User: How can a nanobody grip a surface where greasy side chains lie among charged ones and beside exposed backbone? My target is a Cyanobacteriota protein annotated as an addiction module antitoxin, possibly just one domain of it.

Target: MPNESPLVNIDLSPESKRNLRDLAKRYRNIRSDIEPVIEQIQVGDFIGDRISGLGEEYRIYKVRVKNSNIQKGKSGGYRLIYQVESPTSVLLLTIYSKSDQEDLTANDILDIINQV

Starting nanobody: DVQLVESGGGLVQAGGSLRLSCAASGFTVGTSRMYWGRQAPGKGREWVSFIASSGGLTAYASSVKGRFTISRDNAKNTLYLQMNNLKPEDTALYYCAKLGGFFSNEPDSWGQGTQVTVSS

Expert: It has to cover nonpolar surface while compensating any polar groups it takes out of water. All structures and outcomes here are computed predictions, not laboratory measurements. Numbering is sequential along each chain, with no antibody scheme. Mutations are always in the binder, and each variant is compared with the working design, the best so far.

User: What does L57E+F102Q do?

Expert: L57 in CDR2 rests on target E39, Q40 and V43, while F102 in CDR3 covers target R31, I34, E35 and I38. The pair is predicted to be harmless but brings no gain, so the start remains the working design. E57 keeps only V43. Q102 touches R31 and I34 and hydrogen-bonds to E35 and the R31 backbone, while binder E46 and W47 pick up target N3. These additions may offset the lost packing.

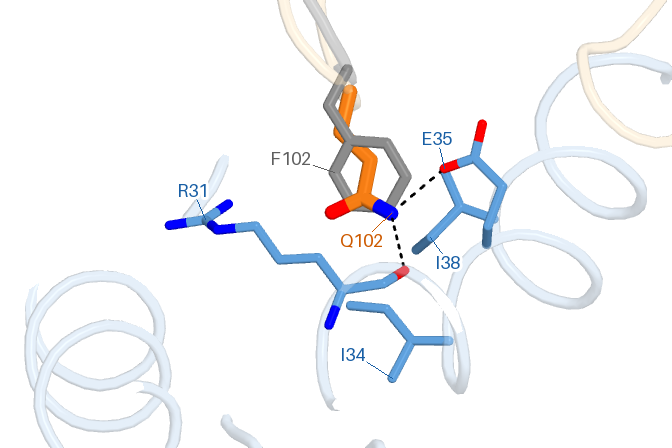
F102Q beside target R31, I34, E35 and I38, with the old side chain gray, the new one orange and target residues blue. The close-ups each come from a single predicted structure, whose polar contacts are dashed; the text goes by what most predictions agree on, which may be fewer bonds.

User: What about N105H?

Expert: N105 in CDR3 lies against target L7 and hydrogen-bonds to N9 and the backbone of L7 and V8. The predicted effect is negative. Histidine keeps contact with L7 and N9, and binder R33 gains a bond to target Q42, but both backbone bonds disappear, which probably accounts for the cost.

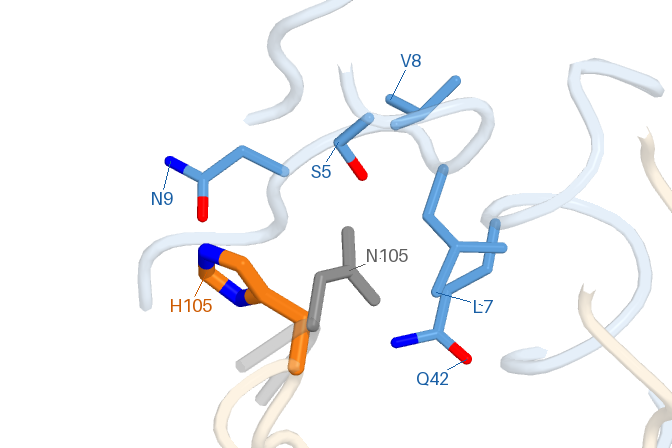
N105H with target S5, L7, V8, N9 and Q42.

User: And L57Y+L99F?

Expert: L57 contacts target E39, Q40 and V43, whereas L99 in CDR3 only grazes target L7. This variant is predicted to be very harmful. The complex cannot be placed reliably, so no contacts explain the result. Crowding by the larger rings is possible, but neither can be singled out.

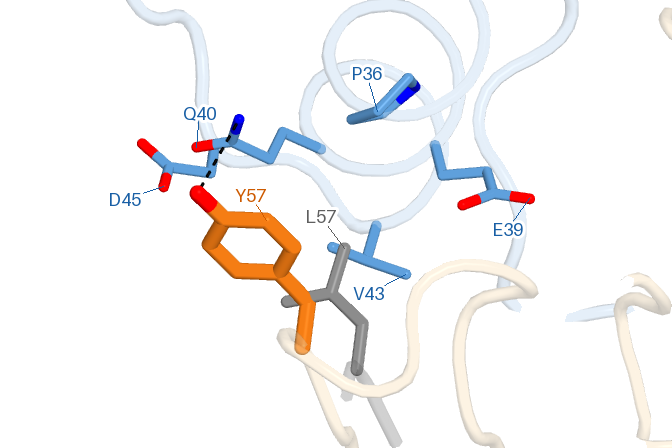
L57Y near target P36, E39, Q40, V43 and D45.

User: How does A52G+F102L fare?

Expert: A52 in CDR2 sits against target E39, and F102 spans target R31, I34, E35 and I38. Together the mutations are predicted to be helpful, and both enter the working design. L102 reaches the same four residues, G52 hardly meets E39, and binder F50 shifts from target L7 to E39. Leucine may fit the helix better, or glycine may let CDR2 settle differently.

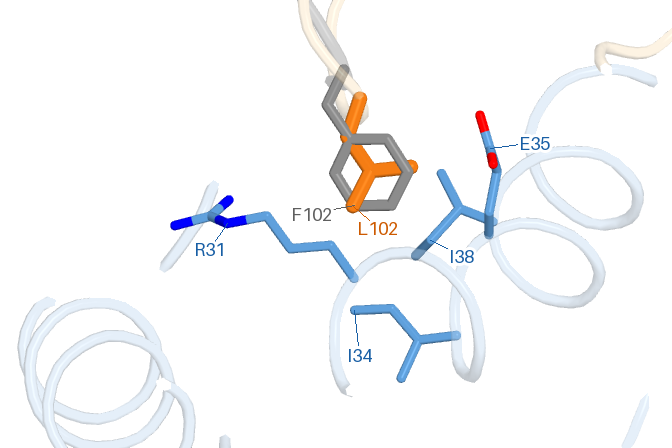
F102L against target R31, I34, E35 and I38.

User: What happens with N105L?

Expert: N105 now touches target L7, V8 and N9 and bonds to the L7 backbone. The predicted effect is neutral, so asparagine stays. Leucine lies against target L7, N9 and Q42. Binder F50 returns from target E39 to L7, while binder L57 and F103 gain target V43 and L92, respectively. Added packing seems to balance the lost hydrogen bond.

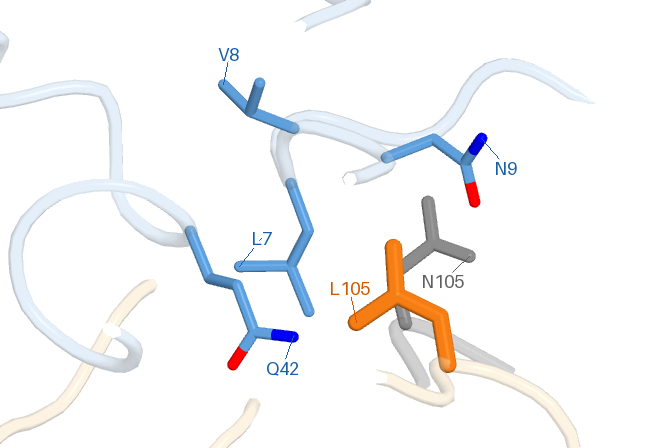
N105L among target L7, V8, N9 and Q42.

User: And Y35I+N105I?

Expert: Binder Y35 in CDR1 leans on target L7, and N105 meets L7, V8 and N9, with its bond to the L7 backbone. The predicted effect is positive, and the working design takes both mutations. I35 only brushes L7, while I105 contacts target L7, V8, N9 and Q42. Isoleucine's branched shape may suit this extended stretch, though removing the tyrosine could also contribute.

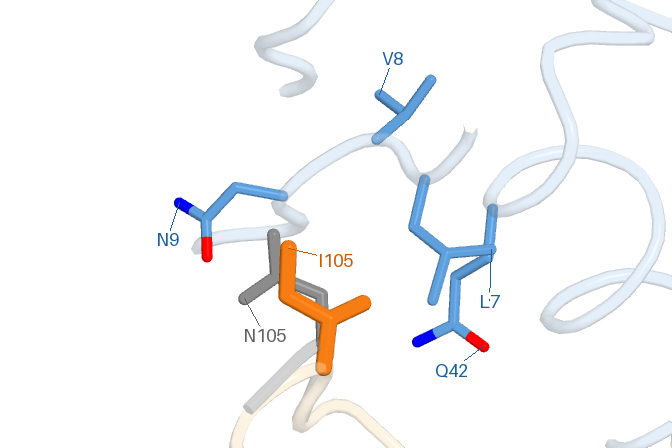
N105I alongside target L7, V8, N9 and Q42.

User: What does G52S+L57K do?

Expert: G52 scarcely reaches target E39, and L57 rests on E39 and Q40. The combination is predicted to be harmful. S52 touches E39, and K57 keeps Q40 and forms a salt bridge with target D45. Binder E46 and W47 also gain target N3. These contacts do not readily explain the decline, though losing leucine's cover of E39 or crowding position 52 might.

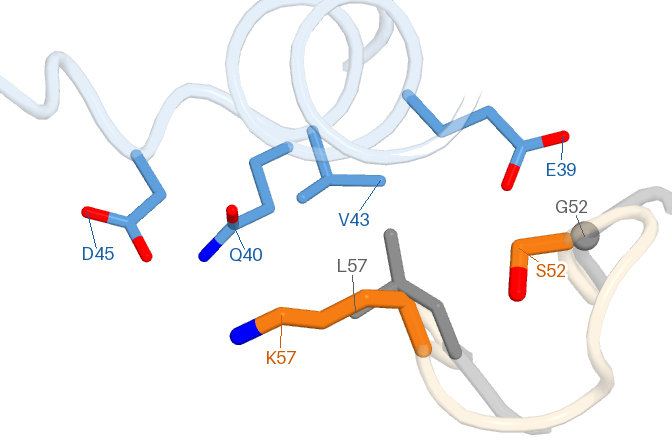
G52S+L57K with target E39, Q40, V43 and D45.

User: How about L102I?

Expert: L102 covers target R31, I34, E35 and I38. The swap is predicted to be harmless, without displacing leucine from the working design. I102 loses I38 but gains a backbone hydrogen bond to target Q42, while binder I105 lets go of target V8 and Q42. The trade appears roughly even.

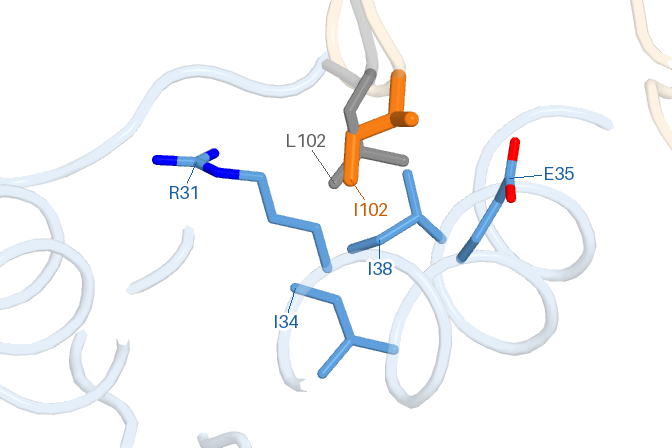
L102I beside target R31, I34, E35 and I38.

User: And F103Y?

Expert: F103 in CDR3 nestles among target L12, L20 and I38, and its backbone bonds to target Q42. Little change is predicted, so phenylalanine stays. Tyrosine keeps that bond and exchanges L20 for target I34, suggesting that this nonpolar patch accepts either aromatic ring.

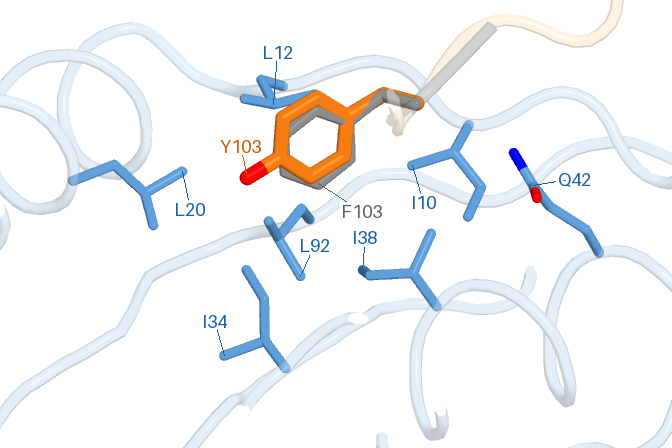
F103Y amid target I10, L12, L20, I34, I38, Q42 and L92.

User: What comes of L102F+I105L?

Expert: L102 touches target R31, I34, E35 and I38, and I105 touches target L7, V8, N9 and Q42. Here the predicted effect is negative. Both replacements keep the same partners, so the contacts offer no explanation. A poorer fit of shapes at either position is plausible.

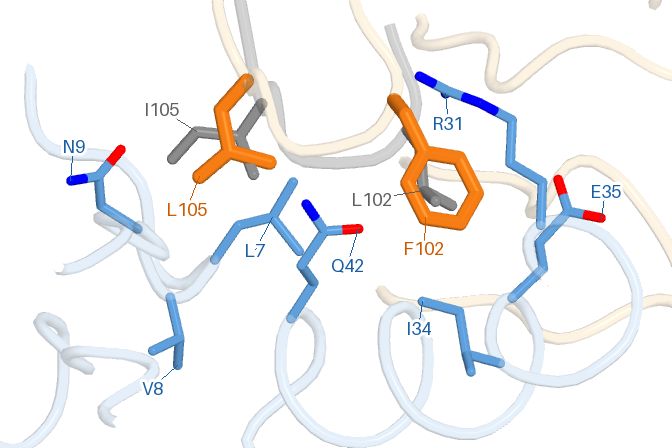
L102F+I105L with target L7, V8, N9, R31, I34, E35 and Q42.

User: What about F103I?

Expert: The F103 ring reaches target L12, L20 and I38, with a backbone bond to Q42. Isoleucine is predicted to be harmful. It keeps the bond and touches target I10 and L12, but misses L20 and I38. Binder L102 also loses I38, and I105 loses Q42. The smaller side chain probably underfills the patch and unsettles its neighbours.

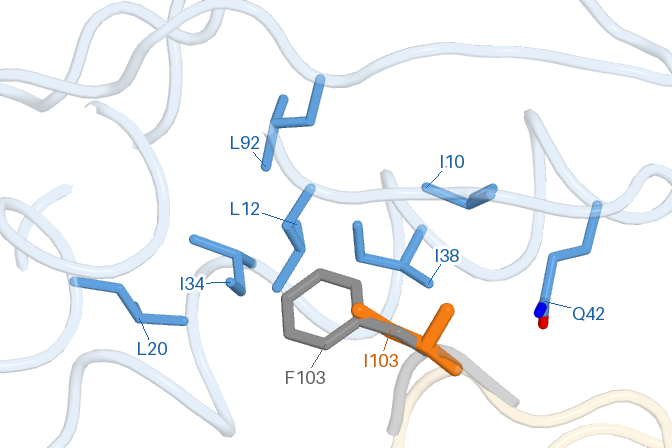
F103I among target I10, L12, L20, I34, I38, Q42 and L92.

User: How does S53T fare?

Expert: S53 in CDR2 hydrogen-bonds to target E35 and E39, and its backbone also bonds to E39. Threonine is predicted to be harmless but no better, and is not carried forward. It preserves both E39 bonds and rests against E35 without bonding to it, so the retained hydroxyl likely does much of the same job.

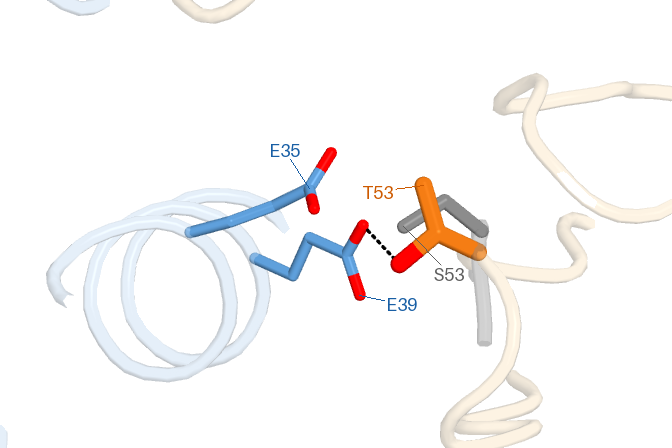
S53T next to target E35 and E39.

User: And I105N+E106R?

Expert: I105 lies along target L7, V8, N9 and Q42, while E106 in CDR3 has no consistent target partner. For this pair the predicted effect is negative. N105 touches target S5 and L7 and bonds to Q42 and the backbone of L7 and V8, and R106 finds no lasting contact. Binder L102 loses target R31, and F103 loses its Q42 bond. The new bonds may come at the expense of the rest of the loop.

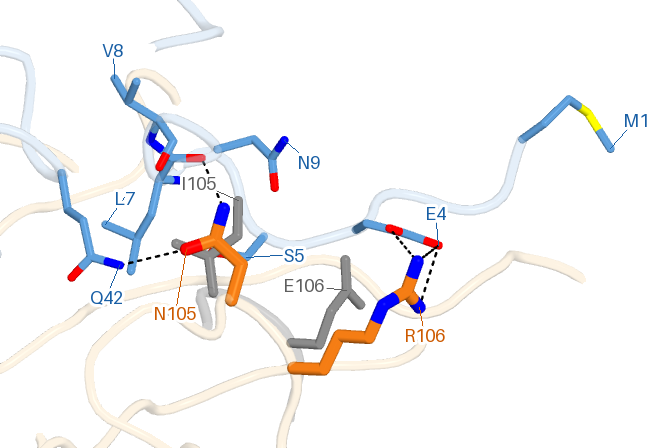
I105N+E106R near target M1, E4, S5, L7, V8, N9 and Q42.

User: What does L102H do?

Expert: Leucine spans target R31, I34, E35 and I38. The mutation is predicted to be harmful. Histidine retains only R31, perhaps because its rigid polar ring neither covers the two isoleucines nor finds the hydrogen bonds that glutamine makes here.

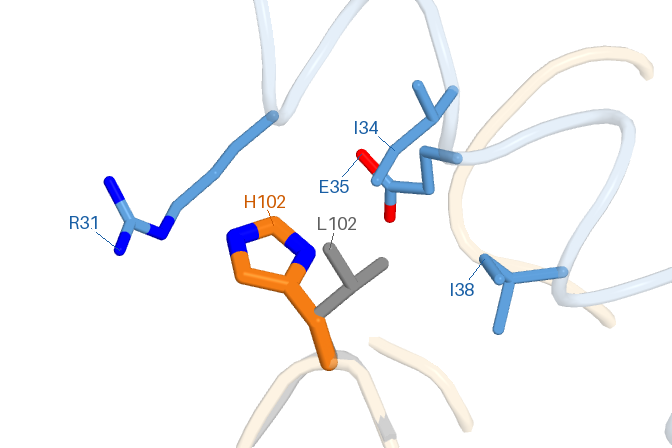
L102H with target R31, I34, E35 and I38.

User: And L102V?

Expert: Leucine starts with those same four partners, and the predicted effect of valine is negative. It touches only target E35 and I38. Being one carbon smaller, it probably cannot stretch to R31 and I34, so nonpolar character alone seems insufficient.

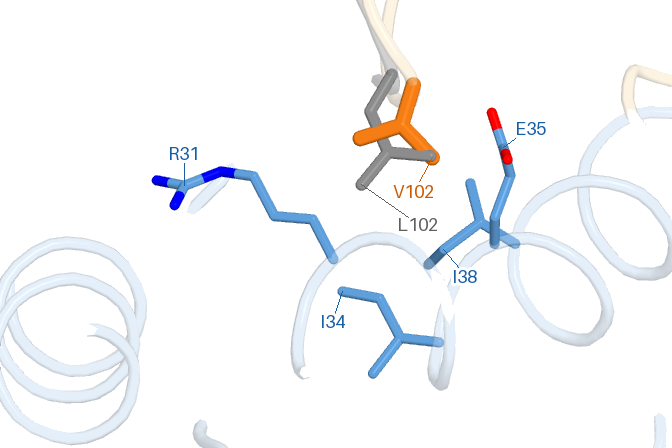
L102V beside target R31, I34, E35 and I38.

User: What happens with L102D+I105T?

Expert: L102 covers the target helix between R31 and I38, and I105 meets target L7, V8, N9 and Q42. The predicted effect is strongly negative. D102 has only a salt bridge to R31, while T105 bonds to N9 and touches Q42. Giving up nonpolar packing at both positions likely costs far more than these polar contacts return.

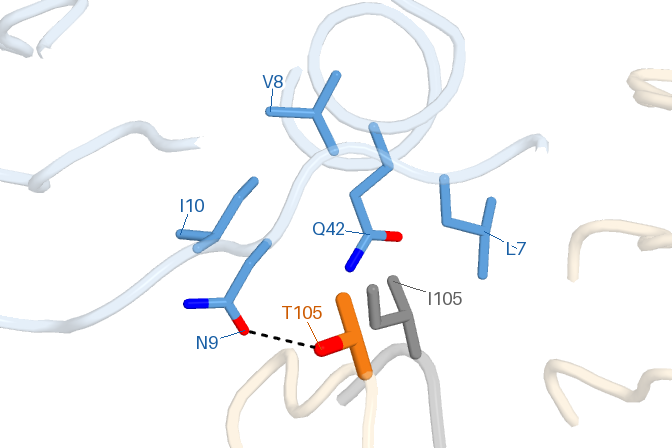
I105T alongside target L7, V8, N9, I10 and Q42.

User: How about E106K?

Expert: E106 makes no persistent contact with the target. Reversing its charge is predicted to be harmless, and the working design is unchanged. Lysine finds no stable partner either. This tolerance hints that the cost of I105N+E106R comes from position 105, although arginine is not tested alone.

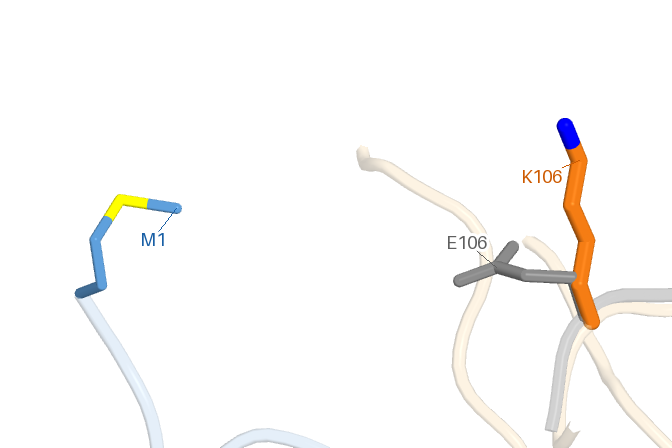
E106K with target M1.

User: What does R33K do?

Expert: R33 in CDR1 rests on target E39 and hydrogen-bonds to Q42. Lysine is predicted to be helpful and joins the working design. It makes the same contacts, so they do not explain the gain. Its slimmer tip may fit more easily while keeping a positive charge near E39.

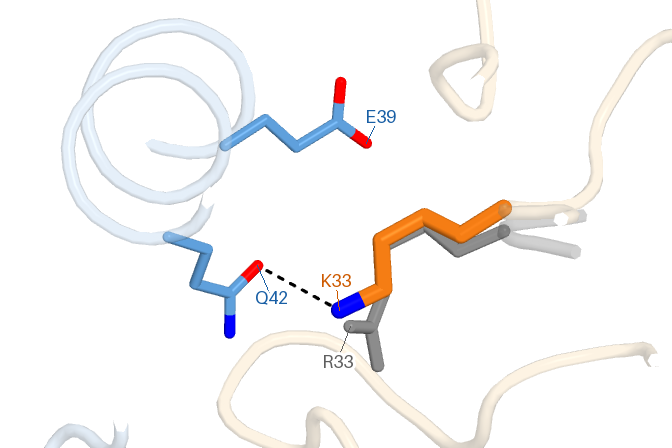
R33K beside target E39 and Q42.

User: Which design is best overall, and what does this target want from a binder?

Expert: The best carries R33K+Y35I+A52G+F102L+N105I. It is predicted to be far better than the start, and its interface is modelled with confidence.

Final nanobody: DVQLVESGGGLVQAGGSLRLSCAASGFTVGTSKMIWGRQAPGKGREWVSFIGSSGGLTAYASSVKGRFTISRDNAKNTLYLQMNNLKPEDTALYYCAKLGGLFSIEPDSWGQGTQVTVSS

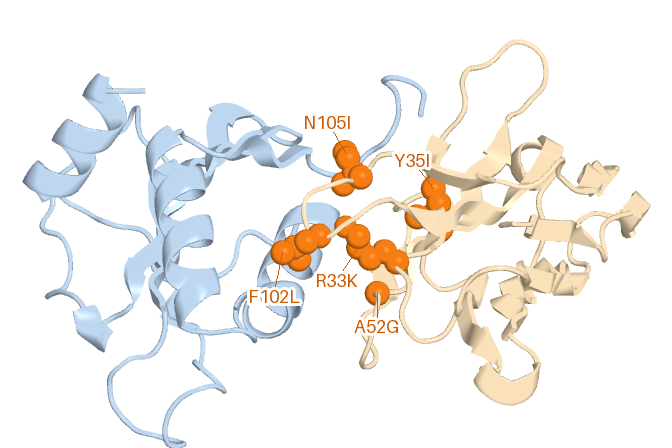
The whole final complex, with the target pale blue, the binder pale orange and side chains that differ from the start as orange spheres.

The predictions favor three well-fitted nonpolar side chains in CDR3. Position 102 suits leucine or isoleucine, long enough to lie along the target helix. Position 103 suits an aromatic ring, with phenylalanine reaching target L12, L20, I38 and L92 in the final model. At 105, isoleucine covers target L7, V8, N9 and Q42, although its benefit is never separated from that of Y35I.

Around this core, they favor polar partners for target E35, E39 and Q42: lysine at binder position 33, a small hydroxyl side chain at 53, and backbone bonds from 102 and 103. Binder W47, F50, L57 and A59 supply further packing, and E106 and P107 reach target M1 in the final model.

They disfavor valine or histidine at 102, isoleucine at 103 and histidine at 105, along with G52S+L57K, L102F+I105L and I105N+E106R. The largest predicted losses come from paired aromatic mutations at 57 and 99 and paired short polar side chains at 102 and 105. On this surface, a new salt bridge or hydrogen bond does not reliably repay lost packing.